# Side-chain substitutions at a nanobody interface with a mycobacterial RES domain protein

The surface covered by the nanobody was a largely nonpolar patch on a RES domain-containing protein from Mycobacteriales, formed where helices met strands and bordered by loops. All structures and binding changes described here were computed from modelled interfaces, and none was measured.

Target sequence: MSGRPKAPRTPRRPLEWDDTDIVTVNPGTALWRIHRTRGPFPSAWSDYRFYGPLPGMRWDPHPAPTAAHTDCAVLYTAYDLPTCIAEVSHPAGLVDTVTASPFATSWSPTRPLRLLDLTRQWPLRMDATHALMFAPRSTCRNWAHEIWKTARSEGKQLDGLEVQSTVTGSNMAVLFSDSQNALPAAPAFTSPLSGPMVFTIAANLAARVQWPII

Starting nanobody sequence: QVQLQESGGGLVQAGGSLRLSCATSTHTFDVATTAWFRQAPGKEREFVAVLNWFTNRTDYANSVKNRFTISRDNAKNTVYLQMNSLKPEDTAVYYCAATETVEITKKPSDYDNWGQGTQVTVSS

Predicted structure:
Amino acid sequence: MSGRPKAPRTPRRPLEWDDTDIVTVNPGTALWRIHRTRGPFPSAWSDYRFYGPLPGMRWDPHPAPTAAHTDCAVLYTAYDLPTCIAEVSHPAGLVDTVTASPFATSWSPTRPLRLLDLTRQWPLRMDATHALMFAPRSTCRNWAHEIWKTARSEGKQLDGLEVQSTVTGSNMAVLFSDSQNALPAAPAFTSPLSGPMVFTIAANLAARVQWPII
Amino acid sequence: QVQLQESGGGLVQAGGSLRLSCATSTHTFDVATTAWFRQAPGKEREFVAVLNWFTNRTDYANSVKNRFTISRDNAKNTVYLQMNSLKPEDTAVYYCAATETVEITKKPSDYDNWGQGTQVTVSS
Repeated sequence: MSGRPKAPRTPRRPLEWDDTDIVTVNPGTALWRIHRTRGPFPSAWSDYRFYGPLPGMRWDPHPAPTAAHTDCAVLYTAYDLPTCIAEVSHPAGLVDTVTASPFATSWSPTRPLRLLDLTRQWPLRMDATHALMFAPRSTCRNWAHEIWKTARSEGKQLDGLEVQSTVTGSNMAVLFSDSQNALPAAPAFTSPLSGPMVFTIAANLAARVQWPII
Repeated sequence: QVQLQESGGGLVQAGGSLRLSCATSTHTFDVATTAWFRQAPGKEREFVAVLNWFTNRTDYANSVKNRFTISRDNAKNTVYLQMNSLKPEDTAVYYCAATETVEITKKPSDYDNWGQGTQVTVSS
């Protein structure tokens, strides 16, 4: 007899959630991203990505096929800068503070954000488990898409997902299109990764995990 | 010059709660590491809790772990110490301290800026 899959490829029942499944990110909380300001795909700190889903991304909510979707955008953030650095550095095993002029930028939302919390009991309530956090990227994207679609079709206010980094284990906030109205006019902090304070953090991480840094 | 102002101290019965506030005169990234220390009469100043804004790392003295929580509100440039399940042994003057270092530290000598302190008294 086959067992129940811990991370089914798609949701196996209609998705639902209540306020106990929501993490609120209040205006005093700092969110972090790294973005490239040069190279072939430069972005501003406030740019969401409407083009997707991308096969290398775990929580893209975009429907198939891969294209620009005017009503579906994503922005990956973390609550701490080392997690952002680790996430962008892990694929090469290299902390690169130079190529494409990467910047670390932080801001706080201008209103409370409502995130569906995938890190606690909600996956279990939906006939999955915590293993969903570490499922293949395509599985995670299927769930992100169905969550996004459910929120829209039922008129539920949902600003994104609370998830765990598969690189560091620290929590991350994956922001959806509706959260764009919560961005402040300017970031609270911005610096190239090569800037002194940010570089010190990047170098400390690189040393602790034994990655080279440039 | 960074100025720190503590508030929220007072008298409370054992088992009670208080929240201390440390308001800063500048943005949180100028005082990247903020800590609470305390000093009871006749004793050395001791570490209580620390938080770094960049890394979001926190640490606590063993004596307060799971009872006290350090947090920050970036919109208000304020760091808090939520103190629950207070004991008479928690009676002390509580000091907020800050430094620009990007890593947490428990050493008072690493802190450049200090508040005036606020008295917390826990009655049995």

Residues were numbered sequentially along each chain, without an antibody numbering scheme. In the starting model, the binder's CDR2 occupied the centre of the site: F54 lay among target W32, F189, M197 and I201, flanked by W53 against target A30 and T55 against target P82. In CDR1, F29 met target A188 and F189. In CDR3, V102 and E103 faced the helix running from target M197 to N204, while framework residue N74 hydrogen-bonded to target G28.

Each mutant carried one or two swaps in the binder and was compared with the incumbent, the best design up to that point, beginning with the starting nanobody.

## 1. N52Q

N52Q left predicted binding essentially unchanged. The binder's N52, in CDR2, had no lasting contact with the target, and the longer glutamine only grazed target I201. An amide brushing a hydrocarbon side chain probably had little to offer, and the swap was not kept.

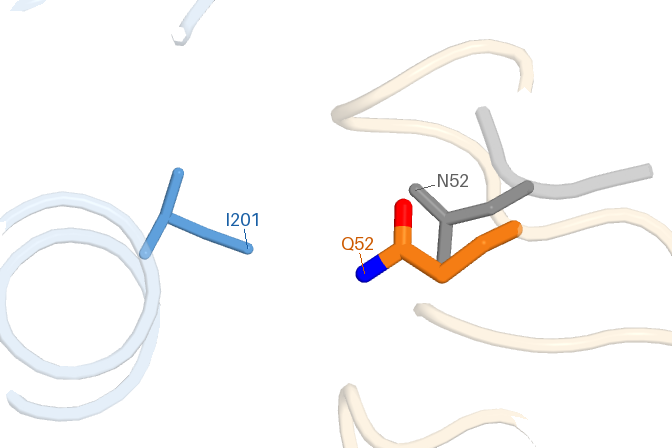
N52Q beside target I201, with the old side chain in gray, the new one in orange and target residues in blue. Throughout, dashed lines are the polar contacts of just the one model drawn; some don't hold up in repeat predictions, and the text doesn't count them.

## 2. F29W+F54I

F29W+F54I produced a large predicted loss. Binder F29 had rested on target A188 and F189, while F54 had filled the central hydrophobic pocket and formed a backbone-to-backbone hydrogen bond with target L81. The mutant could not be placed reliably. Tryptophan may have been too bulky, or the shorter, β-branched isoleucine a poor fit for the pocket, but their effects could not be separated.

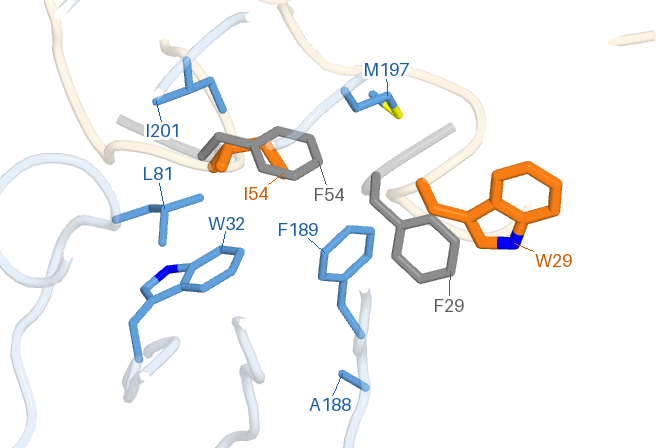
F29W+F54I overlaid on the incumbent's pose, with target W32, L81, A188, F189, M197 and I201.

## 3. T55K

With T55K, predicted affinity fell sharply. The binder's threonine had sat against target P82, and the lysine mutant had no dependable binding mode. A long, charged side chain was plausibly ill suited to the nonpolar proline ring, even with the acidic target D80 nearby.

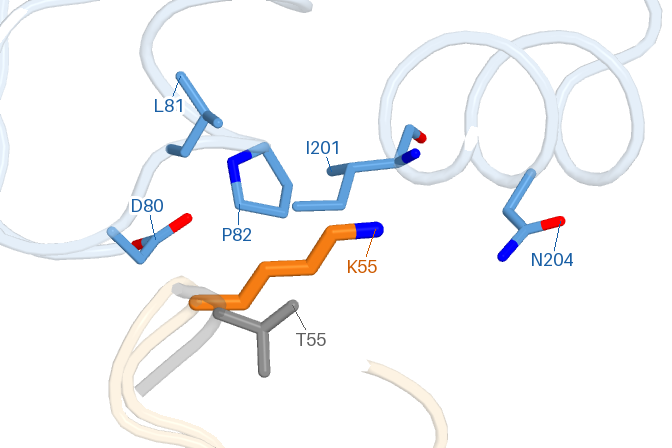
T55K overlaid on the incumbent's pose, with target D80, L81, P82, I201 and N204.

## 4. N56R+V102F

The N56R+V102F mutant was predicted to bind far more weakly. Binder N56, in CDR2, had only skimmed target Y79 and D80, whereas V102 had nestled against target M197, T200 and I201. No convincing arrangement emerged for the mutant. Both swaps added considerable bulk, so crowding at either site could have been responsible.

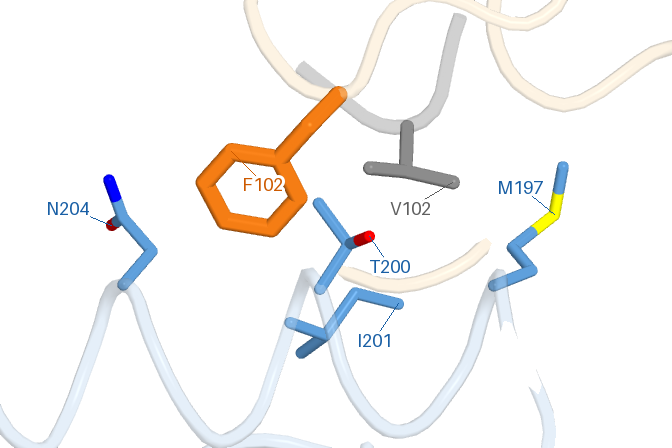
The V102F swap with target M197, T200, I201 and N204.

## 5. W53N+V102L

Predicted binding was greatly reduced by W53N+V102L. The first swap removed the indole that had covered target A30, and the second lengthened the side chain facing target M197, T200 and I201. With the mutant's position uncertain, lost nonpolar surface and a poorer fit against the helix both remained possible causes.

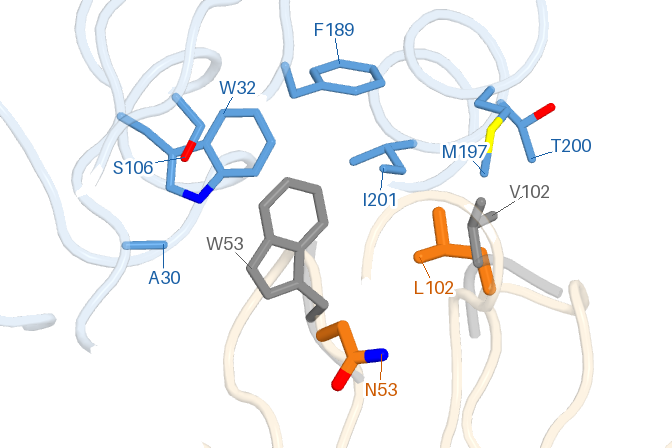
W53N+V102L overlaid on the incumbent's pose, with target A30, W32, S106, F189, M197, T200 and I201.

## 6. V102P

V102P made the modelled interaction much weaker. Valine's contacts with target M197, T200 and I201 gave way to a complex that could not be modelled with confidence. Proline is close to valine in size, but it restricts the backbone and lacks an amide hydrogen, so it may have distorted the binder's CDR3.

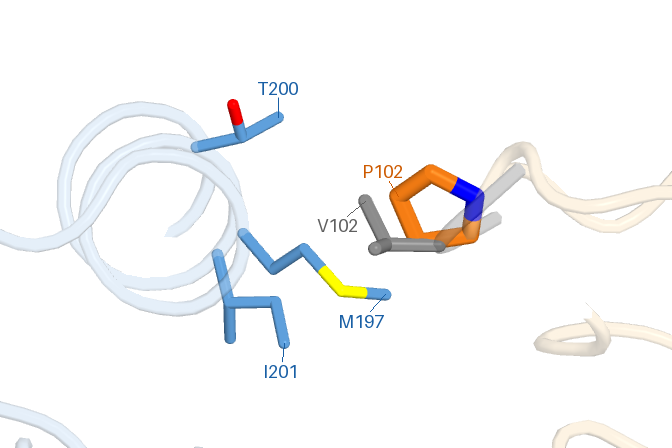
V102P overlaid on the incumbent's pose, with target M197, T200 and I201.

## 7. T55F+N56F

A large predicted loss followed T55F+N56F. The binder's small polar residues, one against target P82 and the other just reaching Y79 and D80, became adjacent aromatic rings, and the mutant found no settled orientation. The rings may have overfilled this edge of the site, although neither could be blamed individually.

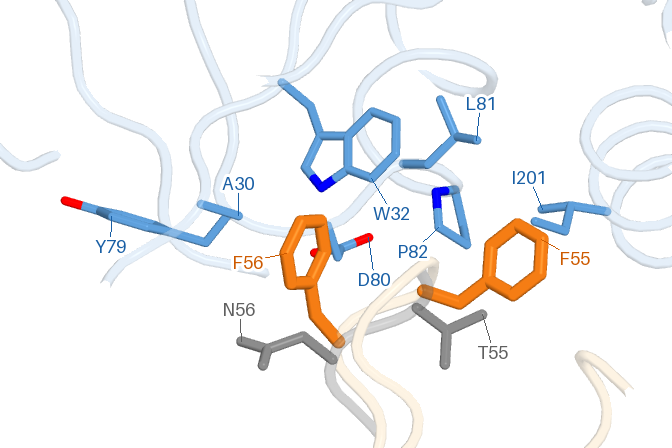
T55F+N56F overlaid on the incumbent's pose, with target A30, W32, Y79, D80, L81, P82 and I201.

## 8. F54Y

Predicted affinity dropped steeply with F54Y. The binder's phenylalanine had been surrounded by target W32, F189, M197 and I201, and the tyrosine mutant yielded no trustworthy complex. Since the residues differ only by a hydroxyl, the pocket appeared to lack either room or a hydrogen-bonding partner for that group.

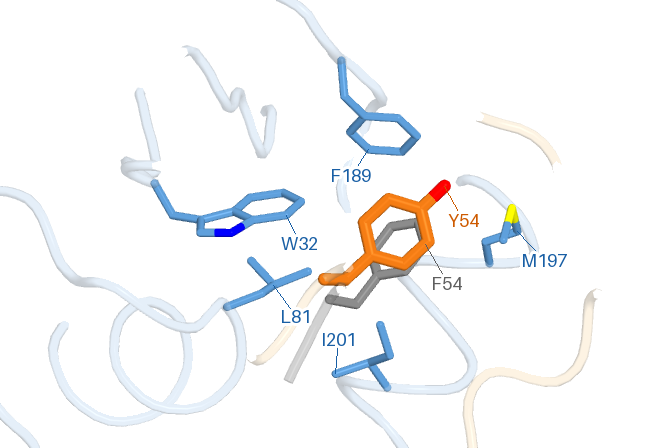
F54Y overlaid on the incumbent's pose, with target W32, L81, F189, M197 and I201.

## 9. N56Q+E103S

N56Q+E103S was predicted to bind much more weakly. Glutamine lengthened the binder residue that had skimmed target Y79 and D80, while serine replaced the CDR3 glutamate that had hydrogen-bonded to target N204. Serine was probably too short to preserve that bond, but the mutant's placement was unreliable and either swap could have caused the loss.

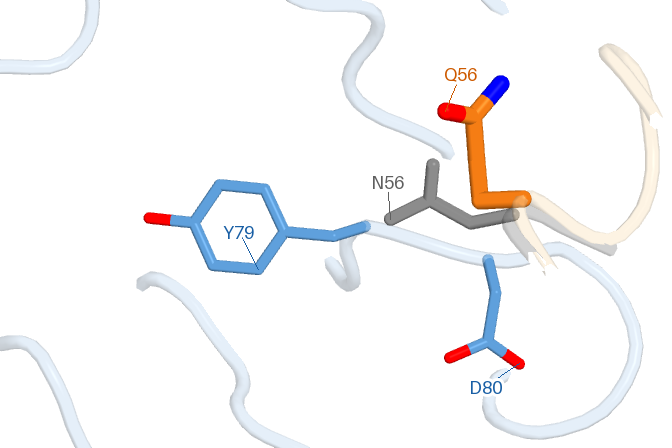
The N56Q swap overlaid on the incumbent's pose, with target Y79 and D80.

## 10. T55L

T55L gave a predicted gain and became the new incumbent. Like threonine, the leucine lay against target P82, but it offered a larger, wholly nonpolar surface that probably suited the proline ring better. Elsewhere, binder N74 lost one hydrogen bond to the backbone of target G28 and acquired one to S108, suggesting a small shift in seating. Given the earlier lysine and phenylalanine mutants, an uncharged side chain of moderate size seemed the best match here.

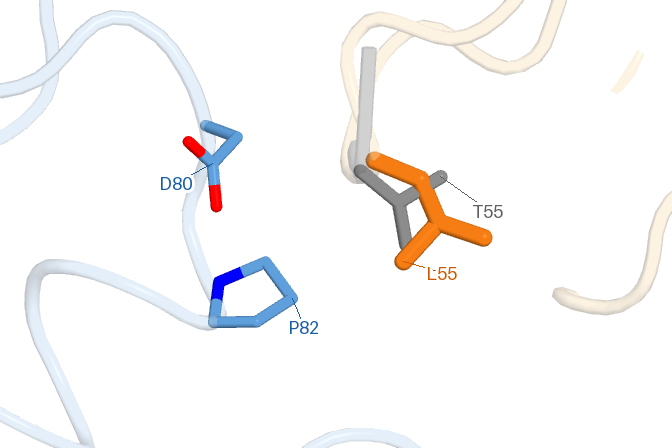
T55L with target D80 and P82.

## 11. F54Y+N56Q

On the T55L incumbent, F54Y+N56Q greatly reduced predicted binding. In that incumbent, binder F54 filled its pocket and also leaned on target L81, while N56 contacted target Y79 and D80 and hydrogen-bonded to the Y79 backbone. The mutant had no well-defined position. Glutamine may have overshot the hydrogen bond, but F54Y alone had already caused a large predicted loss in the starting design.

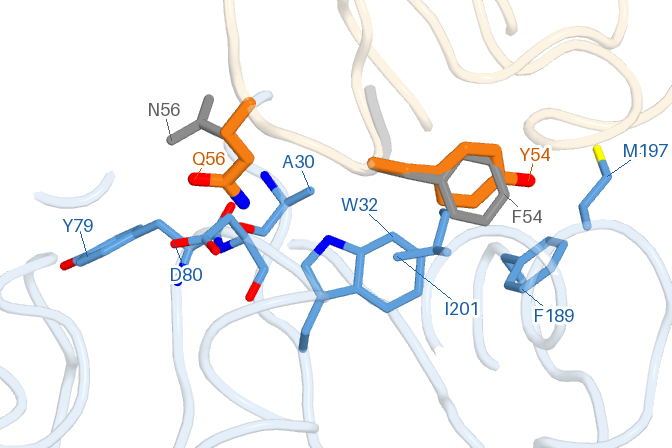
F54Y+N56Q overlaid on the incumbent's pose, with target A30, W32, Y79, D80, F189, M197 and I201.

## 12. A32L

The modelled interaction became far weaker with A32L. The binder's A32, in CDR1, had made only glancing contact with target M197, and the leucine mutant could not be positioned with any certainty. So faint a contact did not explain the loss, though leucine may have crowded the target or the neighbouring binder loops.

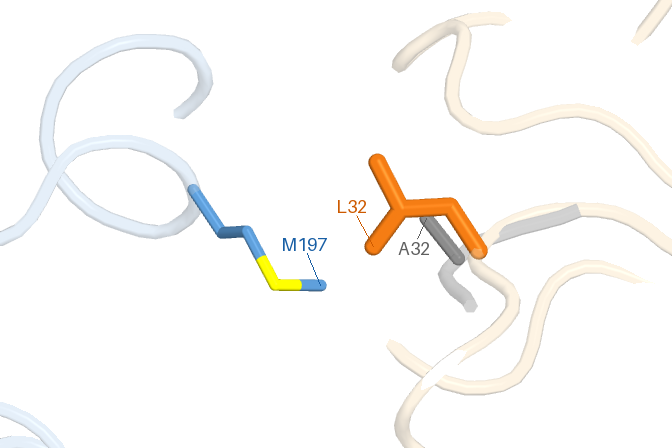
A32L with target M197.

## 13. F54Y

F54Y, now made alone on the T55L incumbent, again brought a large predicted loss. This time the binder's tyrosine was modelled in the pocket, retaining the contacts with target W32, L81, F189, M197 and I201 and the backbone hydrogen bond to L81. The contacts therefore did not account for the result. A likely cost was the burial of a hydroxyl among nonpolar side chains.

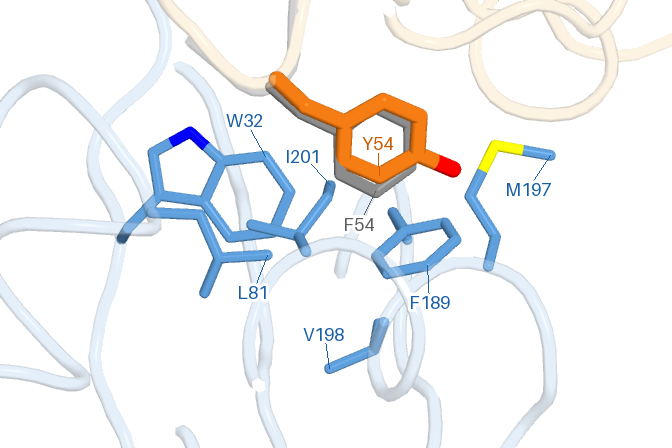
F54Y with target W32, L81, F189, M197, V198 and I201.

## 14. N56V

N56V caused predicted affinity to fall markedly. The binder's asparagine had lain against target Y79 and D80 and bonded to the Y79 backbone, whereas the valine mutant lacked a credible binding mode. Valine's side chain cannot form that hydrogen bond, and its β-branching may also have strained the CDR2 turn.

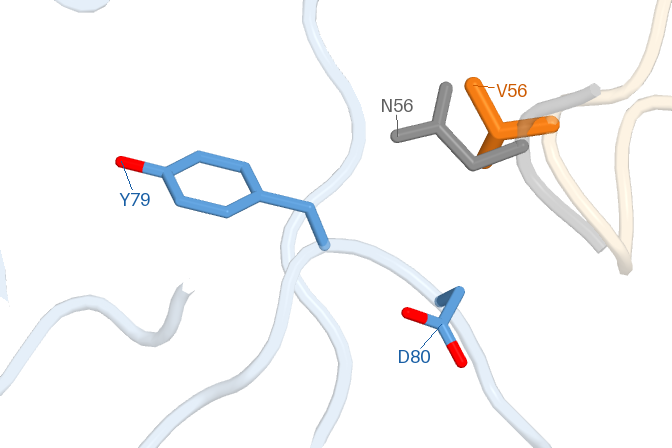
N56V with target Y79 and D80.

## 15. F54S

Predicted binding was severely reduced by F54S, and the mutant's location on the target was unresolved. Binder F54 had spanned target W32, L81, F189, M197 and I201. A small, polar serine would presumably have left most of that hydrophobic space empty.

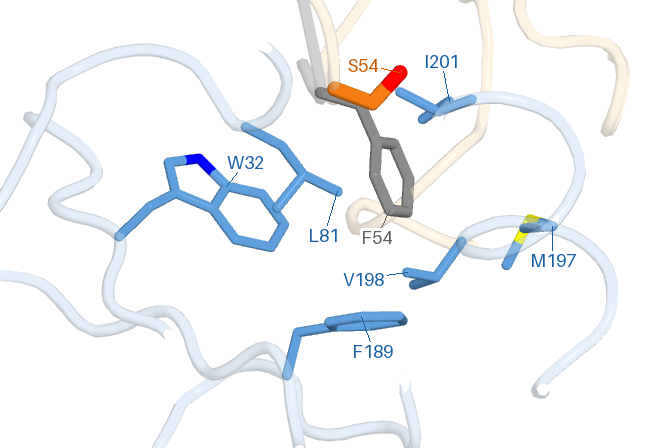
F54S overlaid on the incumbent's pose, with target W32, L81, F189, M197, V198 and I201.

## 16. F54K

The F54K mutant was predicted to bind far more weakly, with no reliable complex to inspect. Lysine had the length to enter the pocket vacated by the binder's phenylalanine, but would have carried a charge in among target W32, F189, M197 and I201. Stripping water from that charge was probably too costly.

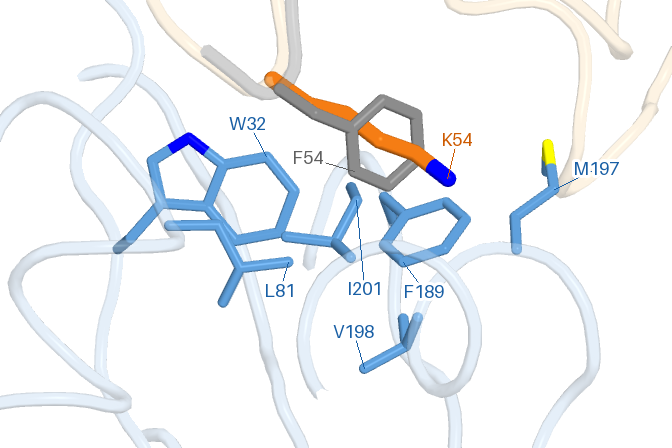
F54K overlaid on the incumbent's pose, with target W32, L81, F189, M197, V198 and I201.

## 17. W53N+F54M

W53N+F54M resulted in a predicted loss, though a less severe one. Binder W53 had covered target A30, W32 and F189, whereas asparagine only brushed A30, W32 and Y79. Methionine kept the backbone bond to target L81 and the pocket contacts other than M197, and binder V31 newly met target F189 and M197. The missing indole surface seemed the likelier cause, but neither swap was isolated, and the T55L design remained the incumbent.

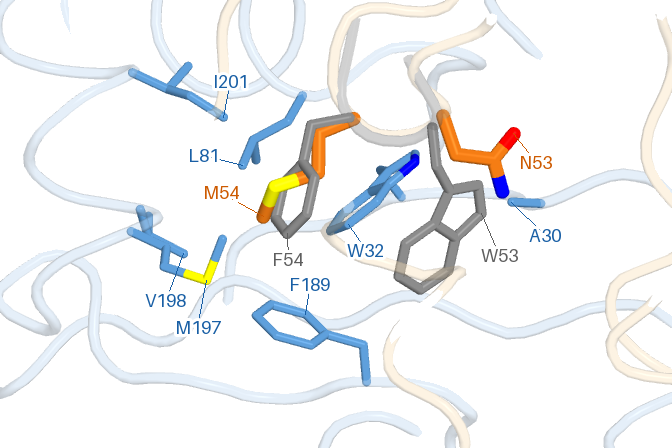
W53N+F54M with target A30, W32, L81, F189, M197, V198 and I201.

## 18. F29M+F54M

With F29M+F54M, predicted affinity rose, and both swaps were kept. Binder F29 had no steady target contact in the T55L incumbent, but M29 reached target A188 and F189. M54 lay among target W32, F189, M197 and I201 and retained the backbone bond to L81, although it no longer leaned on that residue. Binder N74 also gained a contact with target A30 and a hydrogen bond to S106. The flexible, nonpolar methionines may have let the loops settle more closely, but the gain could be credited only to the pair.

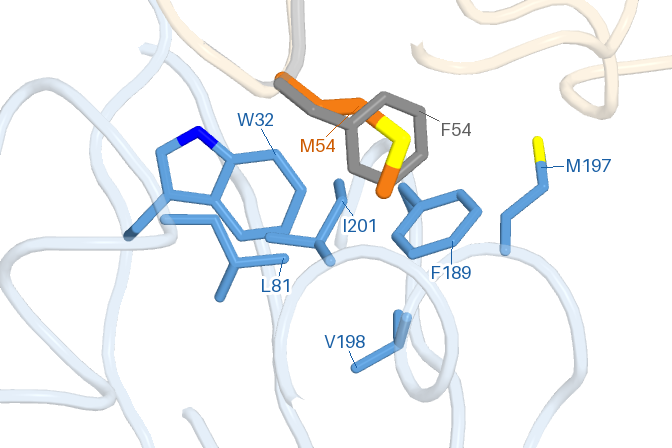
The F54M swap with target W32, L81, F189, M197, V198 and I201.

## The best design and the preferences of the site

The best design overall was F29M+F54M+T55L. It was predicted to bind far more tightly than the starting nanobody, and its interface was modelled with moderate confidence.

Final nanobody sequence: QVQLQESGGGLVQAGGSLRLSCATSTHTMDVATTAWFRQAPGKEREFVAVLNWMLNRTDYANSVKNRFTISRDNAKNTVYLQMNSLKPEDTAVYYCAATETVEITKKPSDYDNWGQGTQVTVSS

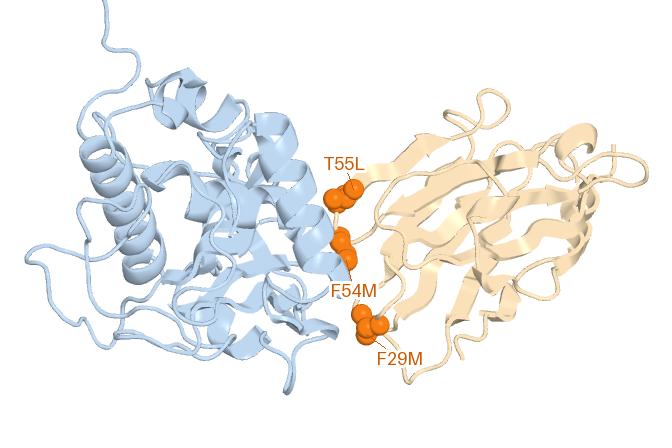
The whole final complex, with the target in pale blue, the binder in pale orange and the side chains that differ from the start as orange spheres.

The predictions favored a hydrophobic centre supplied by CDR2. Binder position 54 needed a sizeable nonpolar side chain, phenylalanine or methionine, for the pocket of target W32, F189, M197 and I201, with its backbone bonded to target L81. On one side, leucine was preferred at 55, against target P82 and I201. On the other, the best design retained W53 across target A30, W32, S106 and F189, with M29 against target A188 and F189.

Around this centre, the predictions favored keeping compact binder residues: A32, V102 against the target helix, and N56 beside target D80. Framework N74 supplied hydrogen bonds to target G28, S106 and S108. Position 52 appeared to matter little, and the bond from binder E103 to target N204 was not among the final contacts.

The clearest things to avoid were a hydroxyl or a charge at binder position 54, lysine at 55, valine at 56, leucine at 32 and proline at 102. Larger residues at 56 or 102, an aromatic ring at 55 and removal of the tryptophan at 53 also accompanied predicted losses, although only in paired swaps.